User: The target is a bacterial inorganic diphosphatase.

Target sequence: MNTRASRLSDLDPIDSANECINVVIETPRGARTKLAYDRERAAFVVKKVLPQGMSFPFDFGFIPSTAGDDGDPLDVLVLMDEPVPIGTVVPSRLIGVIEAVQTEKDGEEEENHRIIAVSEACELFAQVRKLADLPDAVTAQIEHFFISYNEQAGKKFEPTARSGRKRAEKILEQGRRRRGHRGRKKARAERSR

Starting minibinder: SMEELERASRIVNTRFRALMELLDNYRGRMSPEEIAETKAMMTKLIALSREIRERKEEIRRAS

Here is the predicted structure of the unmutated complex.
């Protein structure tokens, strides 16, 4: 338990029982306004407004005390029955990863995997333990959302594989290690979220 | 057969997608009982989707 955290991004990435991860929700399911936590301001900042008719299919947030290649905390899409308010800490279990390559406007390609988790409080997906347990319609909806989301920004998001819980755990461990090496002051750059 | 399982999978996914859209678009017009019934059906479709996947894997291992 992190008894002294002053910033949401500094919270313990692991629930004290070590049964699941903590996810801080930035953009609730159904929202058209993409929000991101700004560590320096200790506040949520508007990043963009999605086109009319496009909204986040599930709650989107980050795992505290982690860093990806760009220095920002690892992103997670959290499956739940109902959306939660911005800034809510949601204990969640990892179920897998949507592997993808993102091509930027300048043609540069980067890994842009999306970690998928299920809230411990979720009833609808309570029996889902791995990504393959989801009806294809759910996973496809998530993939199509990110494809469209990136296309609007002049970028290409190409799903390449759907991987299991062990892959998600490896990415988490790498993100925790990377945070330790880089410190906590990396600028929060918008990735093609 | 694999063909029958794939057809069943398409039916399950079509039904699940329709119920998701129902909740996403009309939750505010639904009674609590209607919402609960919809979620119960979706839970059954998730279980069925897993059963279909498992049976497909059994066929693949046997071939």
């Amino acid at each position: 338990m992190n008894t002294r955290a002053s910033r949401l991004s500094d919270l313990d990435p692991i629930d004290s029982a070590n049964e699941c991860i903590n996810v801080v929700i930035e953009t609730p399911r159904g929202a058209r306004t993409k929000l991101a936590y700004d560590r320096e301001r200790a506040a949520f900042v508007v990043k963009k407004v999605l086109p009319q008719g496009m909204s986040f299919p599930f709650d989107f947030g980050f795992i505290p005390s982690t860093a990806g290649d760009d220095g920002d905390p690892l992103d997670v899409l959290v499956l739940m029955d109902e959306p939660v308010p911005i800034g809510t800490v949601v204990p969640s279990r990892l179920i897998g990863v949507i592997e993808a390559v993102q091509t930027e406007k300048d043609g540069e390609e980067e890994e842009n995997h999306r970690i998928i988790a299920v809230s411990e409080a979720c009833e609808l997906f309570a029996q889902v333990r791995k990504l393959a347990d989801l009806p294809d319609a759910v996973t496809a909806q998530i993939e199509h959302f990110f494809i469209s989301y990136n296309e609007q920004a002049g970028k290409k998001f190409e799903p390449t594989a759907r991987s299991g819980r062990k892959r998600a755990e490896k990415i988490l461990e790498q993100g925790r290690r990377r945070r330790g090496h880089r410190g906590r002051k990396k600028a929060r750059a918008e990735r093609s979220r | 057969s694999m063909e029958e399982l794939e057809r069943a999978s398409r039916i399950v996914n079509t039904r699940f997608r329709a119920l998701m859209e129902l909740l996403d678009n009309y939750r505010g017009r639904m009674s609590p009982e209607e919402i609960a019934e919809t979620k119960a059906m979706m839970t059954k479709l998730i279980a069925l989707s897993r059963e279909i996947r498992e049976r497909k894997e059994e066929i693949r291992r046997a071939s």

Every structure and binding outcome discussed here comes from computation, not from measurement.

Does Phe16Met in the binder confer improved recognition of the target?

Reply: Yes, predicted recognition improves. In the binder's first helix, Phe16 lies against the target's Phe125, Pro135 and Val138. Methionine gives up Phe125 but adds Ala137, while the binder's Met20 gains contact with the target's Val138 and Gln141. A flexible nonpolar chain may fit this patch better than a rigid ring. Met16 is carried forward into the parent sequence.

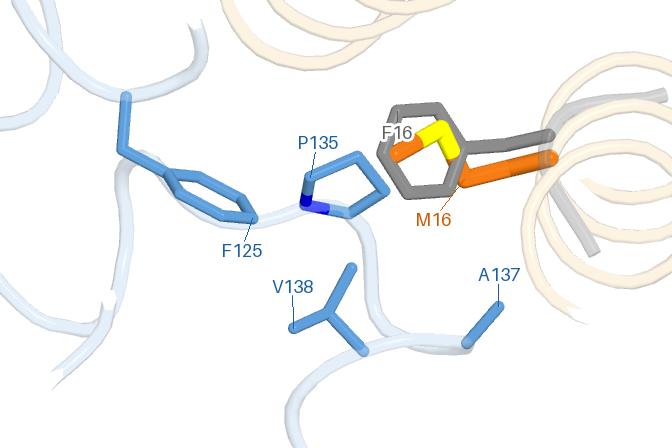
Phe16Met beside the target's Phe125, Pro135, Ala137 and Val138, with the old side chain gray, the new one orange and target residues blue. Dashes in these pictures mark polar contacts in a single prediction; the text follows the consensus of the predictions, so the two can differ.

User: Would the Thr43Ile variant bind less well than the parent sequence?

Reply: No, it is predicted to bind better. Position 43, in the second helix, keeps its backbone hydrogen bond to the target's Gln127, and isoleucine adds contact with the target's Leu124. Covering that leucine with a larger, nonpolar side chain probably explains the gain. Ile43 joins Met16 in the parent sequence.

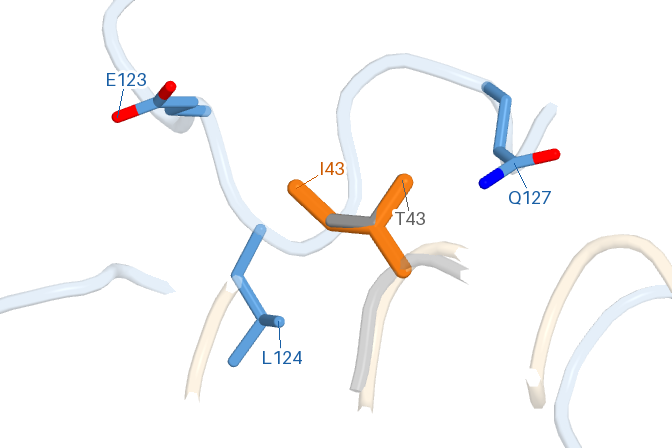
Thr43Ile with the target's Glu123, Leu124 and Gln127.

User: Which binds more tightly, the Lys39Arg variant or the parent sequence?

Reply: Neither; they look equivalent in the models. Lys39, in the second helix, forms salt bridges with the target's Asp81 and Glu82. Arginine keeps the one to Glu82 and trades the other for a hydrogen bond to Asp81's backbone, apparently an even exchange. Lysine stays.

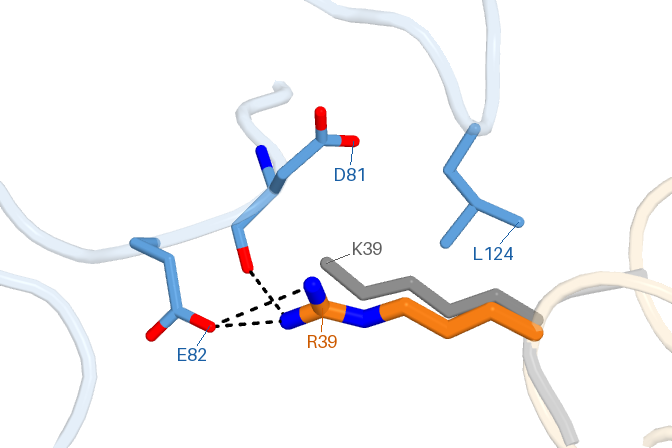
Lys39Arg with the target's Asp81, Glu82 and Leu124.

User: Is the effect of Arg50Lys on affinity enhancing, neutral or detrimental?

Reply: Neutral, by prediction. Arg50, further along the same helix, hydrogen-bonds to the target's Gln127 and rests against Asp133. Lysine bonds to the Gln127 backbone and still meets Asp133, so either long, positive side chain seems to serve. The parent sequence keeps arginine.

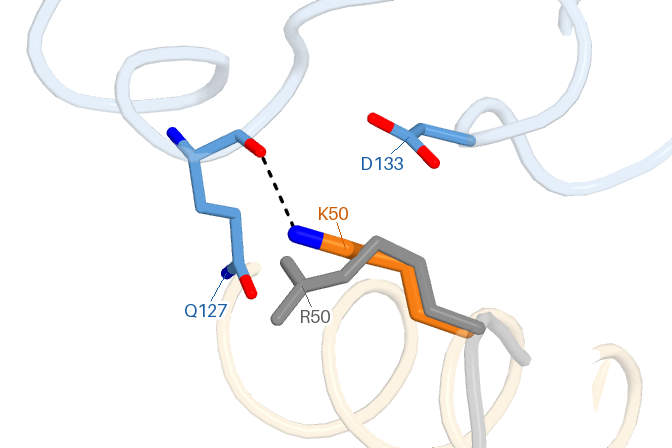
Arg50Lys with the target's Gln127 and Asp133.

User: Does Leu19Gly favour or disfavour binding?

Reply: It is expected to do neither. Neither leucine nor glycine at this first-helix position makes lasting contact with the target, which probably explains the indifference. Glycine generally destabilises helices, but no binding cost appears here. Leucine is retained.

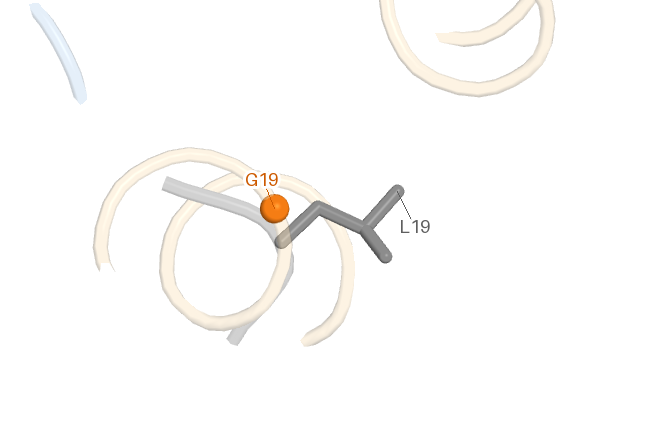
Leu19Gly, with no target residue near enough to be drawn.

User: Does Arg50Trp leave binding intact?

Reply: No, predicted binding is severely impaired. Tryptophan touches the target's Gln127 and Asp133, but its hydrogen bond goes to the Asp133 backbone in place of Gln127. The binder's Ser49 also loses contact with the target's Pro135, and its Arg53 no longer lies against Ala132. A bulky, uncharged ring may disturb how this stretch of helix sits. The substitution is dropped.

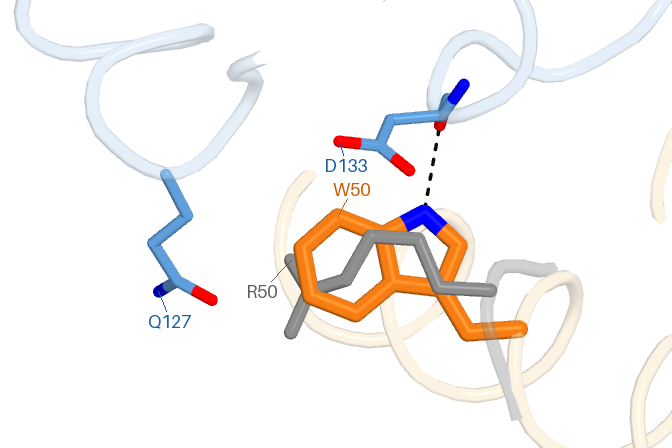
Arg50Trp with the target's Gln127 and Asp133.

User: Does Ile46Val improve recognition of the target?

Reply: No; modelled recognition is unaffected. Ile46, in the second helix, nestles among the target's Leu124, Phe125, Gln127 and Pro135. The shorter valine loses only Leu124, which the binder's Met42 and Ile43 also cover, perhaps making the loss affordable. Isoleucine remains.

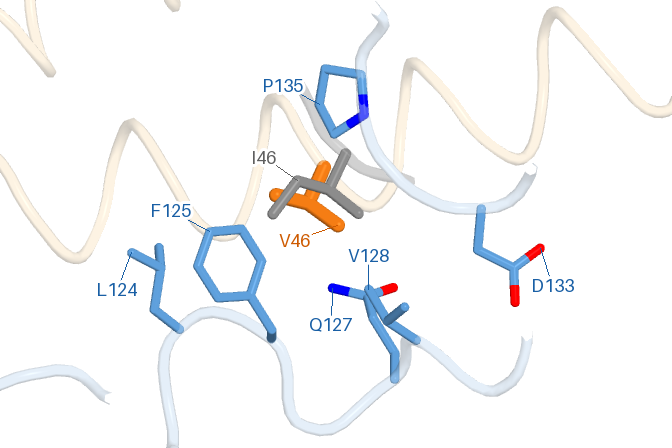
Ile46Val with the target's Leu124, Phe125, Gln127, Val128, Asp133 and Pro135.

User: Would the Ser9Asn variant bind less well than the parent sequence?

Reply: No, it is predicted to bind about as well. Ser9, early in the first helix, has no consistent partner on the target. The longer asparagine only grazes the target's Asp136, seemingly too little to matter, and is not adopted.

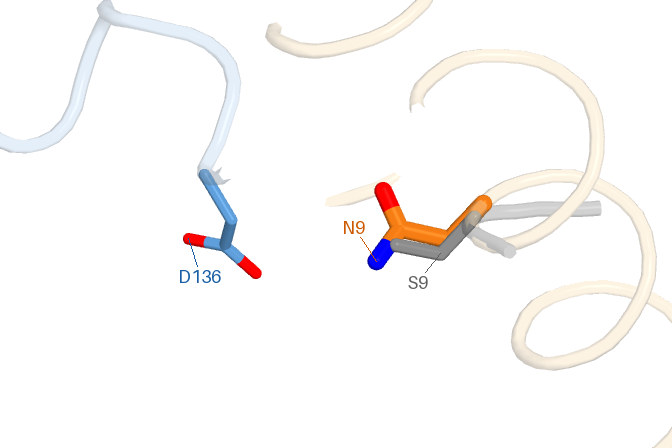
Ser9Asn with the target's Asp136.

User: Between the Ala47Ser variant and the parent sequence, which binds more tightly?

Reply: Neither; their computed binding is comparable. Ala47, in the second helix, just brushes the target's Gln127. Serine does the same, and its hydroxyl gains no hydrogen bond to the target. Alanine stays.

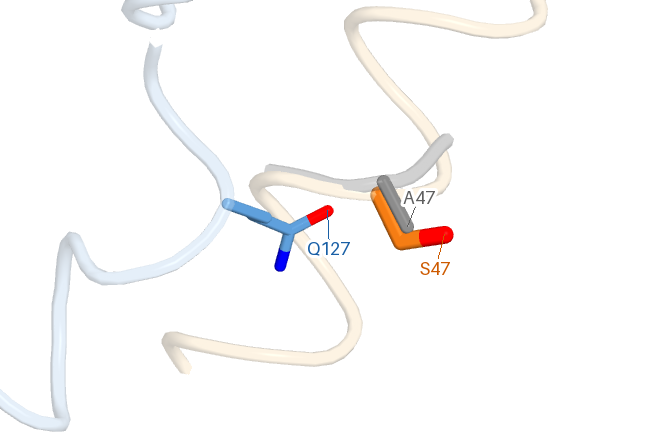
Ala47Ser with the target's Gln127.

User: How would you classify the effect of Ala47Thr on affinity?

Reply: As neutral in the predictions. Threonine turns alanine's glancing contact with the target's Gln127 into a hydrogen bond, while the binder's Lys39 loses its salt bridge to the target's Asp81. The two may offset each other, or both may count for little. The parent sequence is unchanged.

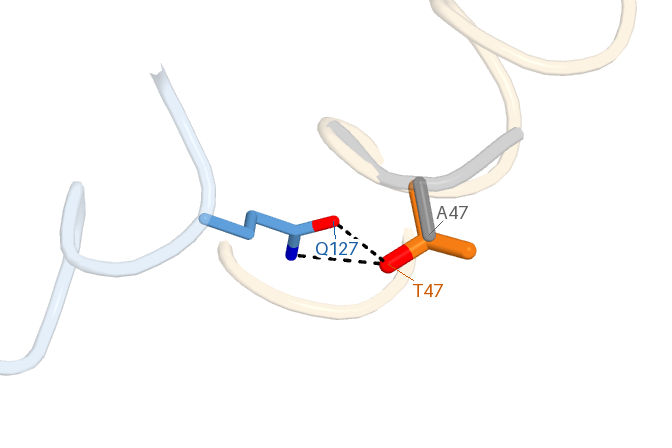
Ala47Thr with the target's Gln127.

User: Does Lys39His favour or disfavour binding?

Reply: Neither, according to the models. Histidine, usually uncharged, gives up the salt bridges to the target's Asp81 and Glu82 and lies against Asp81 and Leu124. The binder's Arg27 gains a hydrogen bond to the Asp81 backbone. Positive charge at position 39 thus seems dispensable, possibly because these contacts compensate. Lysine is kept.

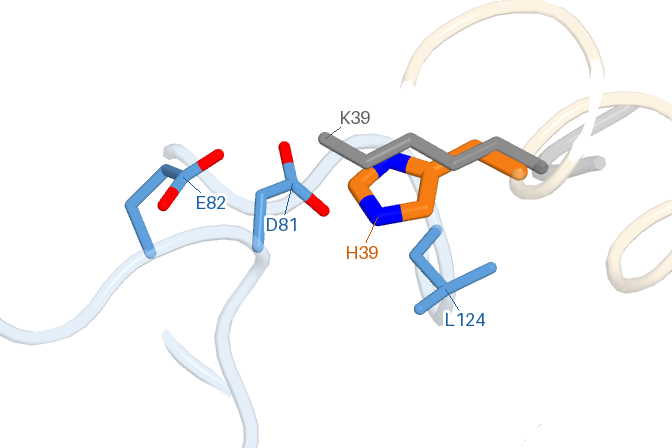
Lys39His with the target's Asp81, Glu82 and Leu124.

User: Is binding left intact by Ser49Ala?

Reply: Yes, predicted binding is essentially untouched. Ser49, in the second helix, sits against the target's Pro135, and alanine does likewise. The hydroxyl appears unnecessary beside that nonpolar ring, though removing it brings no gain. Serine remains.

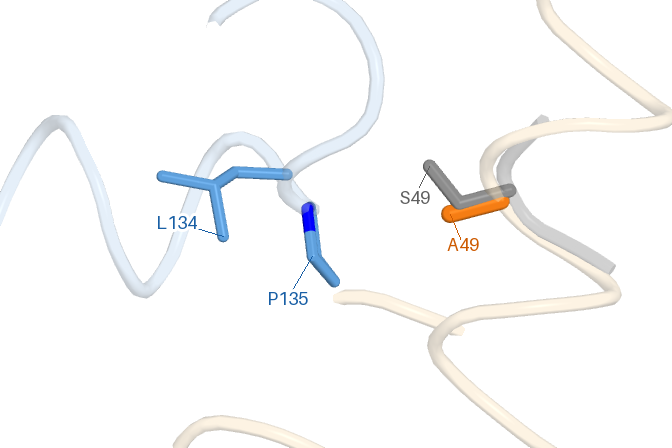
Ser49Ala with the target's Leu134 and Pro135.

User: Does Ser49Arg confer improved recognition?

Reply: No, predicted recognition worsens sharply. Where serine fits against the target's Pro135, arginine yields no reliable model of the complex, so its contacts cannot be described. Since serine and alanine both fit, a long, charged side chain plausibly lacks room here. It is not carried forward.

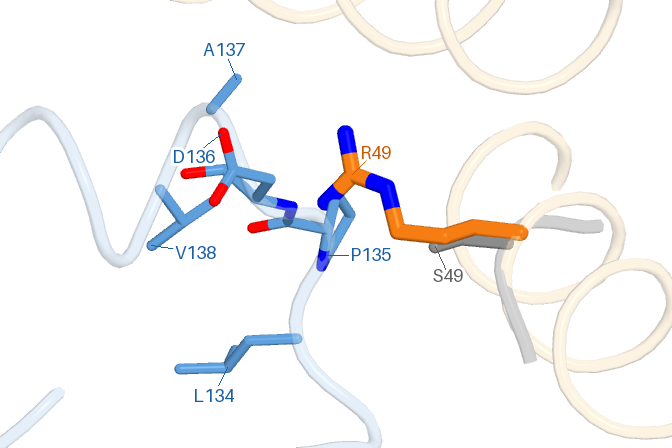
The Ser49Arg variant laid onto the parent sequence's pose, with the target's Leu134, Pro135, Asp136, Ala137 and Val138.

User: Would the Ala47Gly variant bind less well than the parent sequence?

Reply: No, it is expected to bind about as well. Like alanine, glycine only skims the target's Gln127. The salt bridge from the binder's Lys39 to the target's Asp81 disappears, for no evident local reason and at no apparent cost. Position 47 looks peripheral, and alanine stays.

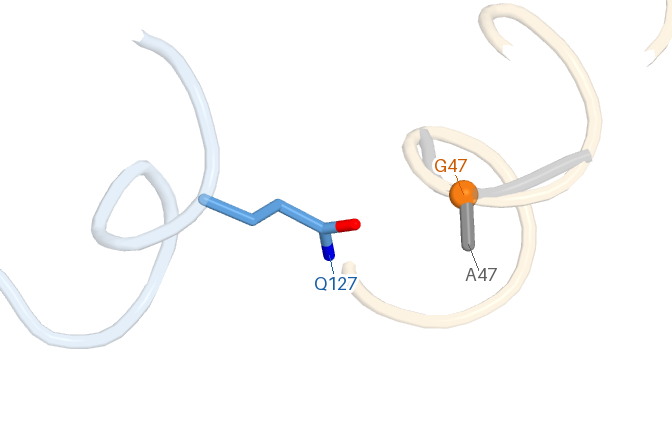
Ala47Gly with the target's Gln127.

User: Which binds more tightly, the Met16Gln variant or the parent sequence?

Reply: The parent sequence, by a wide predicted margin. Of methionine's target partners, Pro135, Ala137 and Val138, glutamine keeps only Pro135. The binder's Asn13 also loses its hydrogen bonds to the backbone of the target's Asp136 and Ala137. New contacts from the binder's Lys39 to Leu124 and Arg50 to the Gln127 backbone do not make up for this. Glutamine is about methionine's size, so its polar amide is the likely problem on this hydrophobic patch. Methionine is retained.

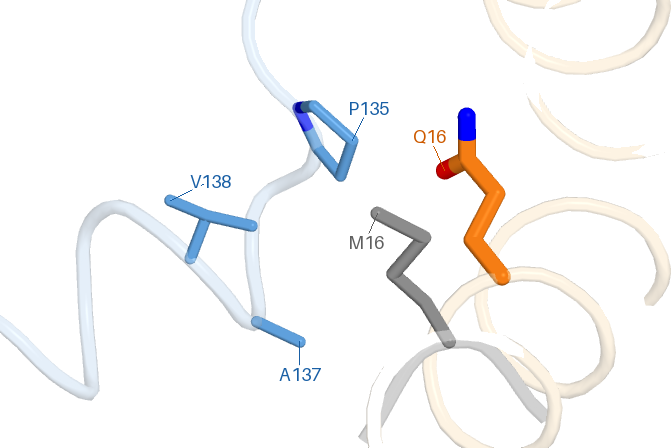
Met16Gln with the target's Pro135, Ala137 and Val138.

User: Is Arg50Tyr enhancing, neutral or detrimental for affinity?

Reply: Detrimental in the predictions, though less so than tryptophan. Tyrosine loses arginine's hydrogen bond to the target's Gln127 and keeps only a faint contact with Asp133. Both aromatic residues lack that bond and the positive charge, whereas lysine has both, suggesting that this polar site prefers a flexible, basic side chain. Arginine stays.

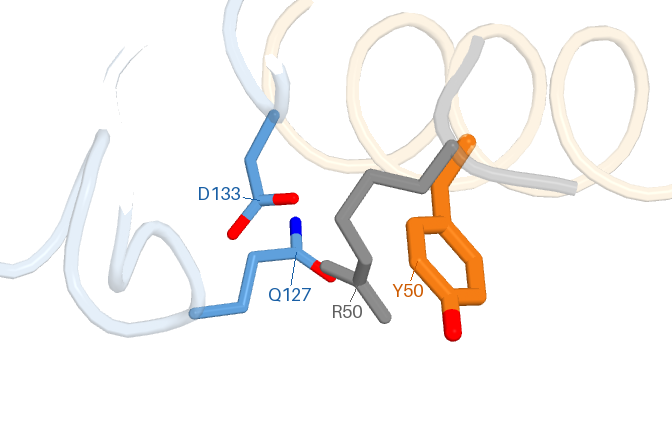
Arg50Tyr with the target's Gln127 and Asp133.

User: Which design is best overall, and what does this target want from a binder?

Reply: The best is Phe16Met/Thr43Ile, which has a confidently modelled interface and is predicted to bind better than the starting design.

Final sequence: SMEELERASRIVNTRMRALMELLDNYRGRMSPEEIAETKAMMIKLIALSREIRERKEEIRRAS

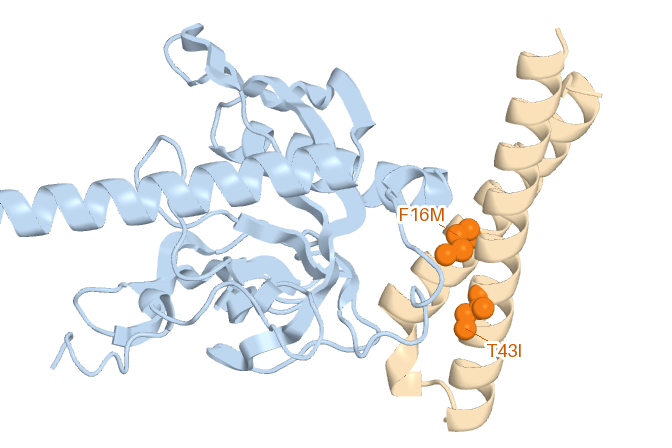
The whole final complex, with the target pale blue, the binder pale orange and the side chains that differ from the start as orange spheres.

The predictions favour nonpolar coverage of the target's Leu124, Phe125, Pro135, Ala137 and Val138. On the binder, that means methionine over phenylalanine at position 16, isoleucine over threonine at 43, and isoleucine or valine at 46, with Met20 and Met42 alongside. Position 49 suits a small residue, serine or alanine, and position 50 suits arginine or lysine reaching the target's Gln127 and Asp133.

Around this core, the binder's Asn13 hydrogen-bonds to the backbone of the target's Asp136 and Ala137, and the binder's Asp24, Arg27 and Arg53 form salt bridges with the target's Arg29, Glu82 and Asp133, respectively. None of these binder residues is varied, so their importance is untested. Binder positions 9, 19, 39 and 47 tolerate the substitutions tried, without benefit.

The predictions argue against polar glutamine at position 16, bulky arginine at 49 and aromatic rings at 50.